# Antibody replacements at a helical surface of a Xanthomonas transcriptional regulator

The binder, an antibody Fv, covers a patch of helices and connecting loops on a transcriptional regulator from Xanthomonas. This surface mixes acidic, basic and nonpolar side chains. All structures and outcomes here are computed predictions, and none was measured experimentally.

Target sequence: MSLGARLKAERKRLRLTQIEMAEACGISRWAQLYFEKDINVPGGAYLLAAYAAGVDVMYVLLGQPSKIEPAALRLLTAFDRAPASTRESVLSLLGVAQQDGSR

Starting design: VH: EVQLVESGGGLVQPGGSLRLSCAASGYTSTVNAINWVRQAPGKGLEWVGDILIRSSSINYNQNFKDRFTISRDKSKNTAYLQMNSLRAEDTAVYYCARVKIIIRRRRLYYYWGQGTLVTVSS VL: DIQMTQSPSSLSASVGDRVTITCRASESVTTDGYSRLNWFQQKPGKAPKLLIYSGSTLQSGVPSRFSGSGSGTDFTLTISSLQPEDFATYYCHQYGDDSQAFGQGTKVEIK

Co-folded model of the target and the binder:
Amino acid sequence: MSLGARLKAERKRLRLTQIEMAEACGISRWAQLYFEKDINVPGGAYLLAAYAAGVDVMYVLLGQPSKIEPAALRLLTAFDRAPASTRESVLSLLGVAQQDGSR
Amino acid sequence: EVQLVESGGGLVQPGGSLRLSCAASGYTSTVNAINWVRQAPGKGLEWVGDILIRSSSINYNQNFKDRFTISRDKSKNTAYLQMNSLRAEDTAVYYCARVKIIIRRRRLYYYWGQGTLVTVSS
Amino acid sequence: DIQMTQSPSSLSASVGDRVTITCRASESVTTDGYSRLNWFQQKPGKAPKLLIYSGSTLQSGVPSRFSGSGSGTDFTLTISSLQPEDFATYYCHQYGDDSQAFGQGTKVEIK
């Protein structure tokens, strides 16, 4: 997913229209549209305002959610320590192909 | 609790002009808008337009965009509805309504004024 | 602009009755499962009061006998057991990027 697509996804998670998101960030609706369509790249002032409104800016910028639940962290830790055969078995059980999922 | 007070209503002749005011205070949420809504005697609610507080974006019901102008004075925390070329069918109670959205709590609030009567009559 | 049509225009019911009011939009007001549709109650001489927002979310302080349902173009307000204080006019309302609109209203009278 692109930066603009992740930004749109976060706006929808917050249940905001483009106008309401633009209001929350102090910009025009058209500036918000252009960010979501990857026409323009948002600057730092926008990102700080988006963060204050509840956007996960780490996810928007990098594709990586900023929060990991404790249960998910325990699972990842156990998976990382497991033998390779165990990791492959877990990925198969979850339906995750080993294409990119050697990890 | 925030109080909204409309003022500026009254009797005006057809073709005349009138400016309504809506004084408000305390807009600390992340999304705020001032709406104008009217109600003719015995009739339903009709949205006139809004102004968003931070962006200053203004939206109109297309039926009014040629004759009505929404604005605000940031220093006085006051929104205005300028009505020109008034007609008999513009006779109504005019409300302002503040909309607040608290995004993190997923809460939406409306705060309405008491309304101000505009009468357009020969 | 999106047109909103309510049905019925008026109704009479007894205390304790289940009341259903419908609202139809000329275009969908739902995007990715989120409906931009409100329900307001208005008593004579008073400003409107928000009952339901986002199609089905009950406003704080509103009795649980009120509920909203629907998606897309068709929405319903239900009062499960009508009370004397529910005598009022009810409006649906849509809001989106371009404009807002109210339905024409439904007057609820108590027999």

The prefixes H: and L: mark heavy- and light-chain residues, and target residues have no prefix. Numbering is sequential along each chain and follows no antibody scheme. Each mutant is built on the running best and compared with it.

## CDR-H2 and the target surface

The first mutant is H:L52W in CDR-H2. The starting design has no reliable pose, so the leucine has no assignable contacts. The mutant ranks far higher and becomes the running best. Its tryptophan lies against I19, E20 and E23. The broad ring probably anchors the binder by covering the isoleucine and the aliphatic parts of the glutamates.

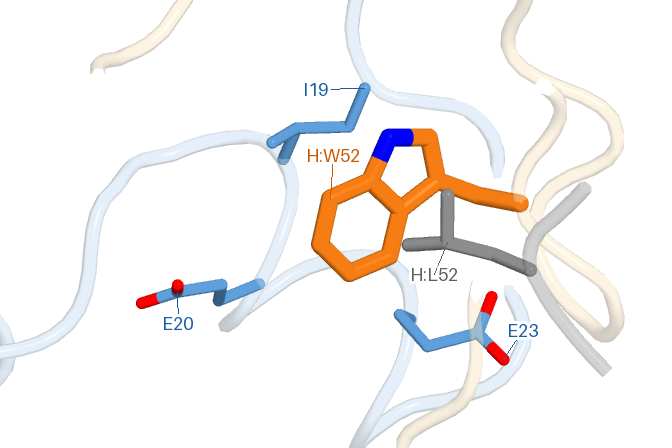
H:L52W near I19, E20 and E23, with the old side chain in gray, the new one in orange and target residues in blue. The close-ups each come from a single predicted structure, whose polar contacts are dashed; only those that persist from model to model count as bonds in the text.

## Light-chain loops and CDR-H1

L:Y34H replaces a CDR-L1 tyrosine that rests against R15. The result is a predicted loss. Histidine still touches R15, but the hydrogen bond from the L:D97 backbone to R29 disappears. The smaller ring may support the light chain less well, although the contacts do not explain this distant change.

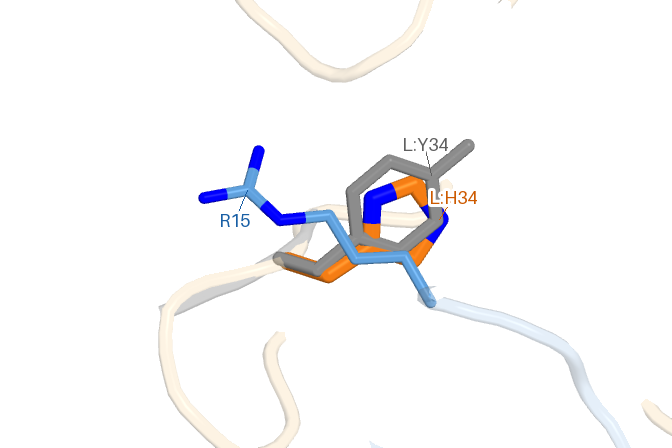
L:Y34H beside R15, with the old binder overlaid on the new pose.

In CDR-L3, L:G96Y adds an aromatic ring where glycine only grazes T17 and I19. The modelled interface deteriorates sharply, and no dependable pose remains. There may be too little room for a ring, or the loop may need a backbone shape that favors glycine.

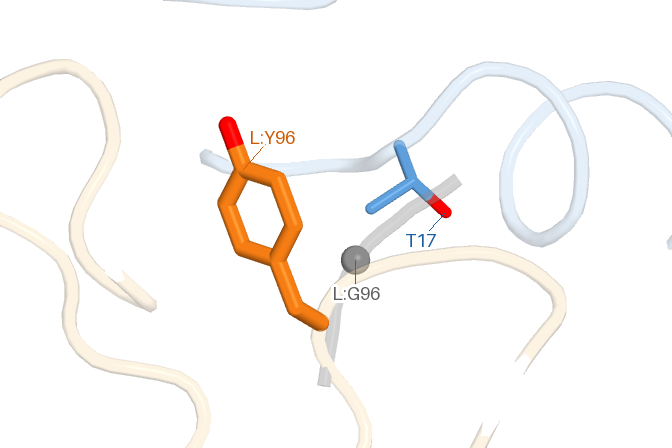
L:G96Y with target residue T17.

The double mutant H:N32R/L:D97L alters both chains. The backbone of H:N32, in CDR-H1, hydrogen-bonds to E23. L:D97 contacts Q18 and R29, hydrogen-bonding to the Q18 backbone and, through its own backbone, to R29. The pair brings a large predicted loss, and the binder can no longer be placed reliably. Leucine cannot supply the aspartate's polar interactions, but this mutant alone cannot apportion the loss.

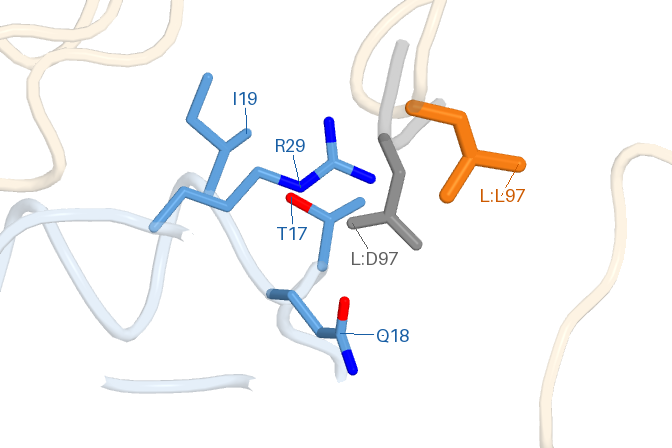
L:D97L overlaid on the earlier pose, with T17, Q18, I19 and R29.

H:N32R is then tested alone, again replacing the asparagine whose backbone bonds to E23. It ranks lower. The arginine makes only marginal contact with E23 despite their opposite charges, perhaps because its length disturbs the loop. The milder loss suggests that L:D97L contributes to the double mutant's result.

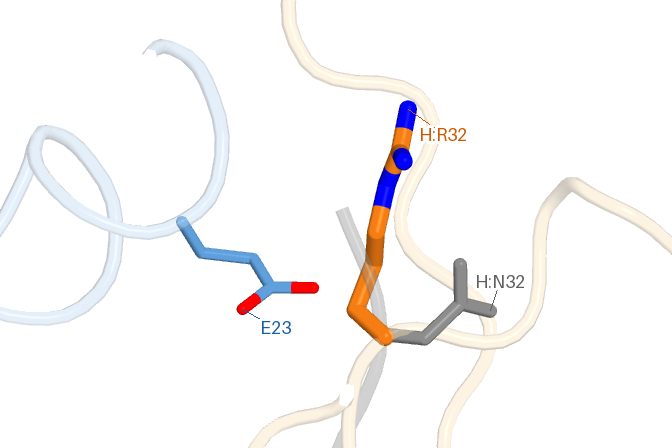
H:N32R with target residue E23.

## Heavy-chain loops around E23 and A52

H:S55T adds a methyl group to a CDR-H2 serine that sits against A22 and hydrogen-bonds to E23 through its backbone. This mutant ranks far lower, with its pose left uncertain. A branched side chain may crowd the site or distort the loop.

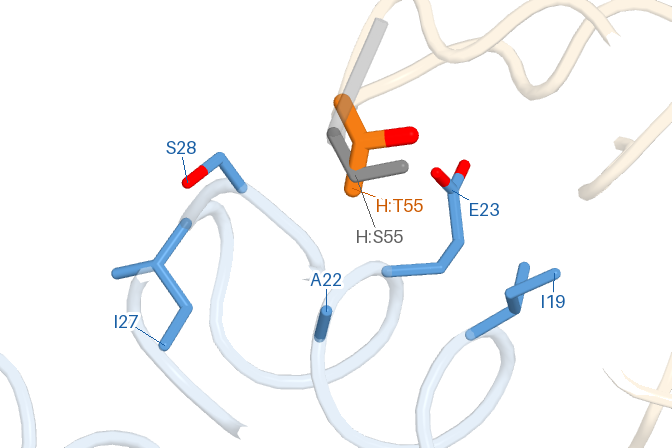
H:S55T with I19, A22, E23, I27 and S28.

H:R104N shortens a CDR-H3 arginine that hydrogen-bonds to the backbone of Y51 and A52. The ranking is essentially unchanged, and the running best stays. Asparagine makes no persistent target contact, so the arginine's bonds appear to add little.

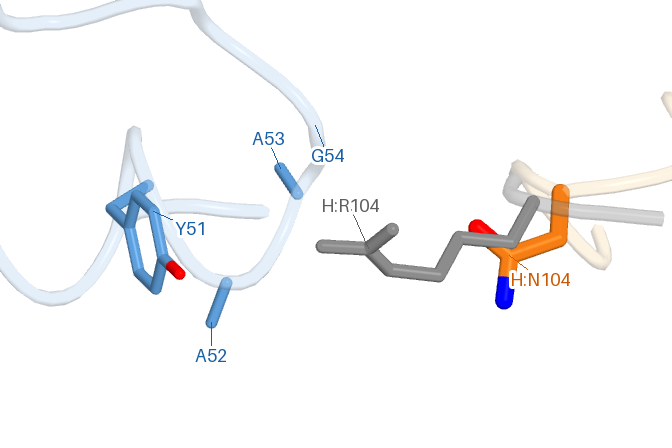
H:R104N with Y51, A52, A53 and G54.

H:V31W enlarges a CDR-H1 valine that lies against E23 and A24. The modelled interface deteriorates. Tryptophan only brushes E23, and neighboring H:N32 trades its backbone hydrogen bond to E23 for simple contact. The ring probably fits poorly and shifts the loop.

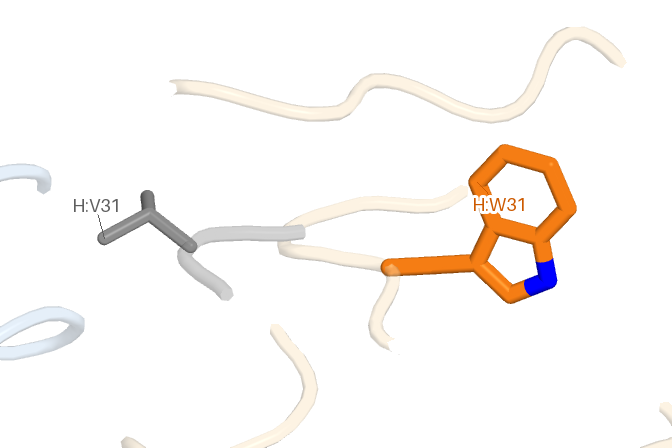
H:V31W, with the old binder overlaid on the new pose and no target residue drawn.

## The region around I19 and R29

L:D97W replaces the aspartate that contacts and hydrogen-bonds with Q18 and R29. A predicted loss follows. Tryptophan lies along T17, Q18 and I19 but makes neither bond. The heavy chain also loses the contacts of H:S55 with A22 and H:S57 with I19, and the bond from H:R104 to the A52 backbone. Together with the leucine result, this suggests that a hydrophobic residue is a poor substitute for an acid beside R29.

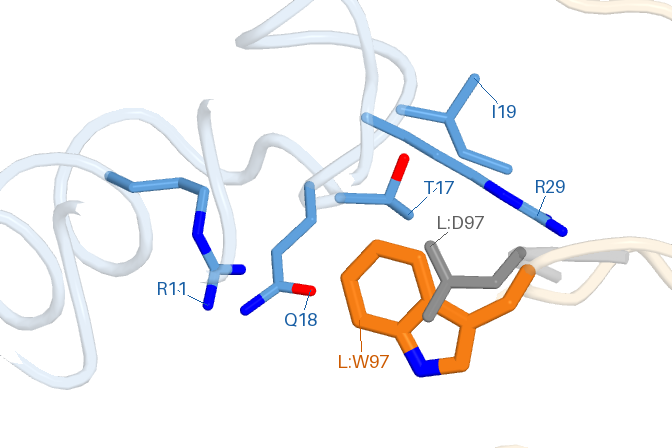
L:D97W with R11, T17, Q18, I19 and R29, the old binder overlaid on the new pose.

H:S57R puts a long, basic side chain in place of a CDR-H2 serine that touches I19. It ranks far lower and yields no trustworthy pose. Crowding and repulsion from nearby R29 are both plausible causes.

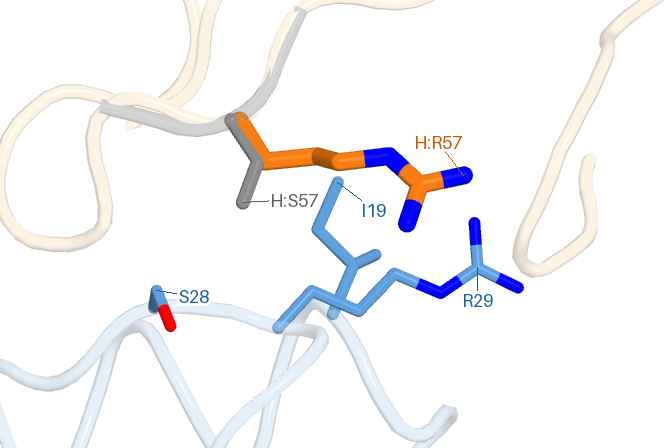
H:S57R overlaid on the earlier pose, with I19, S28 and R29.

H:S57D/L:D32E changes the same serine beside I19 and lengthens a CDR-L1 aspartate that grazes K12. The modelled interface improves, and both replacements enter the running best. H:D57 keeps the I19 contact, reaches S28 and R29, and hydrogen-bonds to the R29 backbone, while L:E32 still only grazes K12. A short acid plausibly suits this basic neighborhood better than arginine does. The new contacts point to H:S57D, but neither replacement is tested alone.

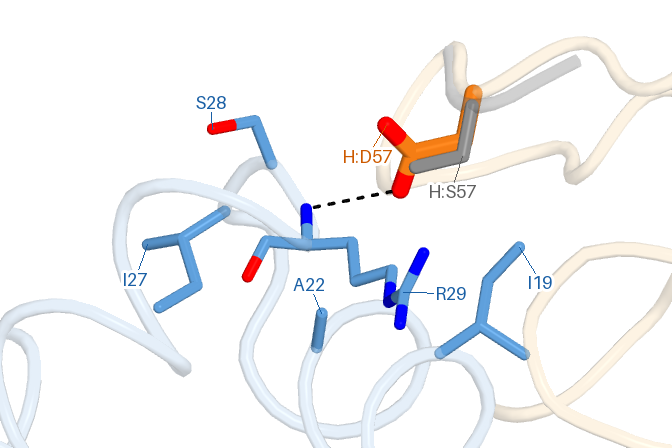
H:S57D with I19, A22, I27, S28 and R29.

## Heavy-chain loops along E20 to E23

H:S55G removes the side chain of the serine that touches A22 and bonds to E23 through its backbone. The predicted loss is large, and the pose becomes unreliable. Glycine may leave the loop too flexible. Since threonine also ranks far lower, the site seems to need more than small size or a hydroxyl alone.

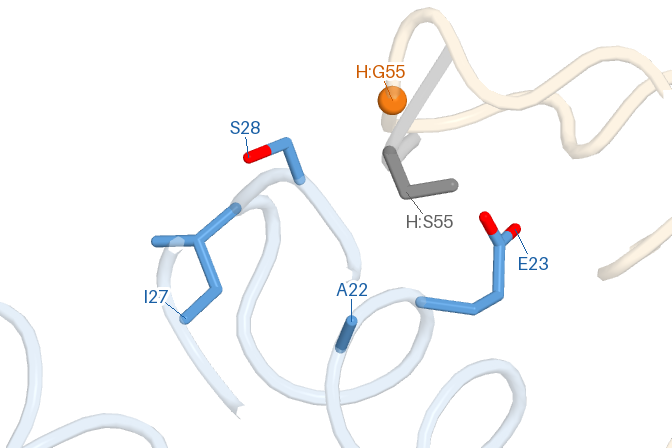
H:S55G overlaid on the earlier pose, with A22, E23, I27 and S28.

H:L108R replaces a CDR-H3 leucine that has no lasting target contact. The mutant ranks far higher and is carried forward as the running best. The arginine forms a salt bridge with E20. Elsewhere, H:R106 no longer sits close to the like charge of R13, and L:R36 loses contact with T17. The new charge pair probably drives the predicted gain, perhaps helped by reduced repulsion.

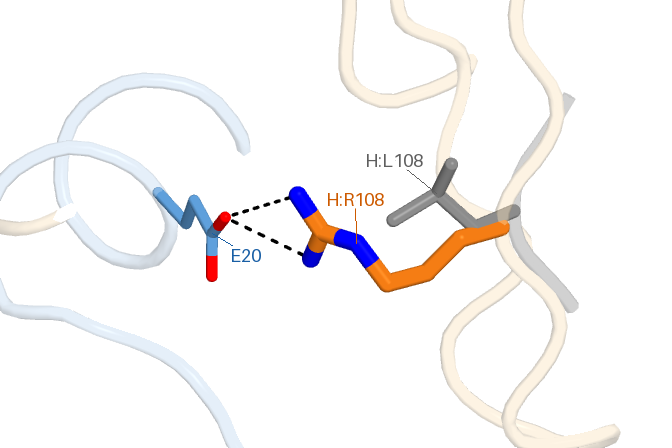
H:L108R with target residue E20.

H:S55K places a long, charged side chain at the serine that meets A22 and E23. The modelled interface deteriorates. Lysine lies against G26, I27 and S28 instead, the backbone bond to E23 is gone, and H:D57 loses its packing against I19 and R29. All three replacements here are consistent with a loop that depends on serine's particular fit.

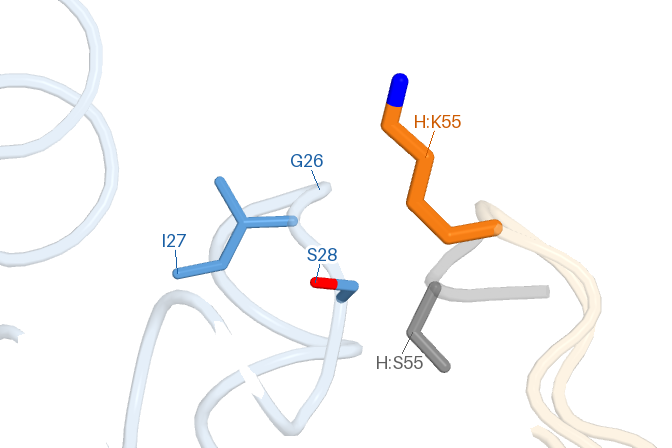
H:S55K with G26, I27 and S28, the old binder overlaid on the new pose.

H:I101V trims a CDR-H3 isoleucine that rests on E20. It ranks about level with the running best and is not kept. Valine makes only glancing contact with L16 and E20, suggesting that the extra carbon contributes little.

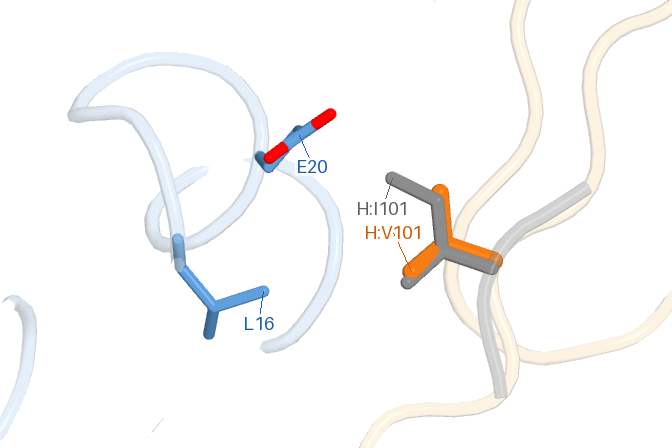
H:I101V with L16 and E20.

H:V31F/H:I103D replaces the valine touching E20, E23 and A24 and a CDR-H3 isoleucine nestled against L14, L16 and A53. This pair gives a large predicted loss. Phenylalanine only skims E23, and aspartate has no stable target contact. H:N32 again exchanges its backbone bond to E23 for simple contact. H:R106 leaves R15 and gives up its bond to the R13 backbone, instead touching L16 and bonding to the A53 backbone. Aromatic bulk at H:31 and a charge facing a nonpolar patch may both be costly, but their effects are not separated.

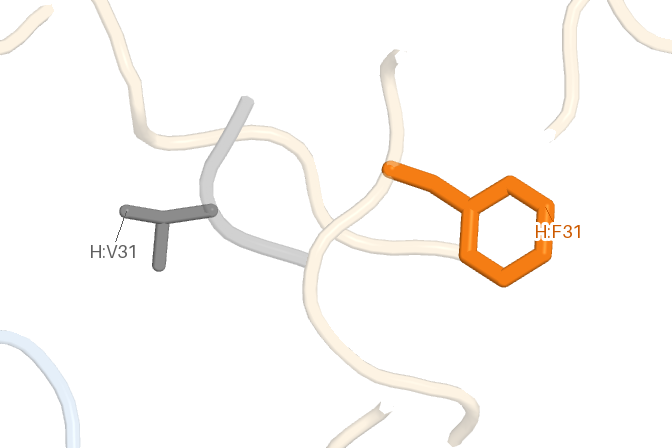
H:V31F, with the old binder overlaid on the new pose and no target residue drawn.

## The resulting interface

The best design overall carries H:L52W/H:S57D/H:L108R/L:D32E. It ranks far higher than the starting design, and its interface is predicted with confidence.

Final design: VH: EVQLVESGGGLVQPGGSLRLSCAASGYTSTVNAINWVRQAPGKGLEWVGDIWIRSSDINYNQNFKDRFTISRDKSKNTAYLQMNSLRAEDTAVYYCARVKIIIRRRRRYYYWGQGTLVTVSS VL: DIQMTQSPSSLSASVGDRVTITCRASESVTTEGYSRLNWFQQKPGKAPKLLIYSGSTLQSGVPSRFSGSGSGTDFTLTISSLQPEDFATYYCHQYGDDSQAFGQGTKVEIK

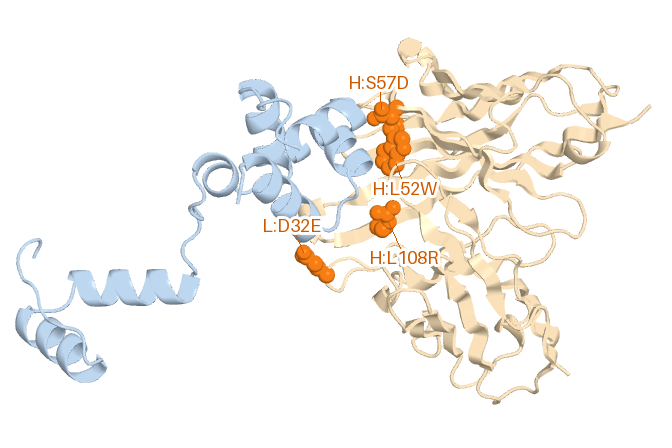
The whole final complex, with the target in pale blue, the binder in pale orange and side chains that differ from the start as orange spheres.

## What this target wants from a binder

The predictions favor a broad aromatic at H:52 covering I19, E20 and E23, and an arginine at H:108 pairing with E20. They also favor preserving the backbone hydrogen bonds from H:N32, H:I53, H:R54 and H:S55 to E23, with valine at H:31, asparagine at H:32 and serine at H:55.

Beside R29, the models prefer short acids: H:D57 bonds to its backbone, and L:D97 forms a salt bridge with it in the final complex. Glycine at L:96 and tyrosine at L:34, against R15, are also preferred. A nonpolar H:103 appears to suit L14, L16 and A53, although that evidence comes from a double mutant. H:101 tolerates valine and H:104 tolerates asparagine.

The predictions argue against aromatic bulk at H:31 or L:96, arginine at H:32 or H:57, and hydrophobic residues at L:97. At H:55, both smaller and larger side chains rank lower than serine.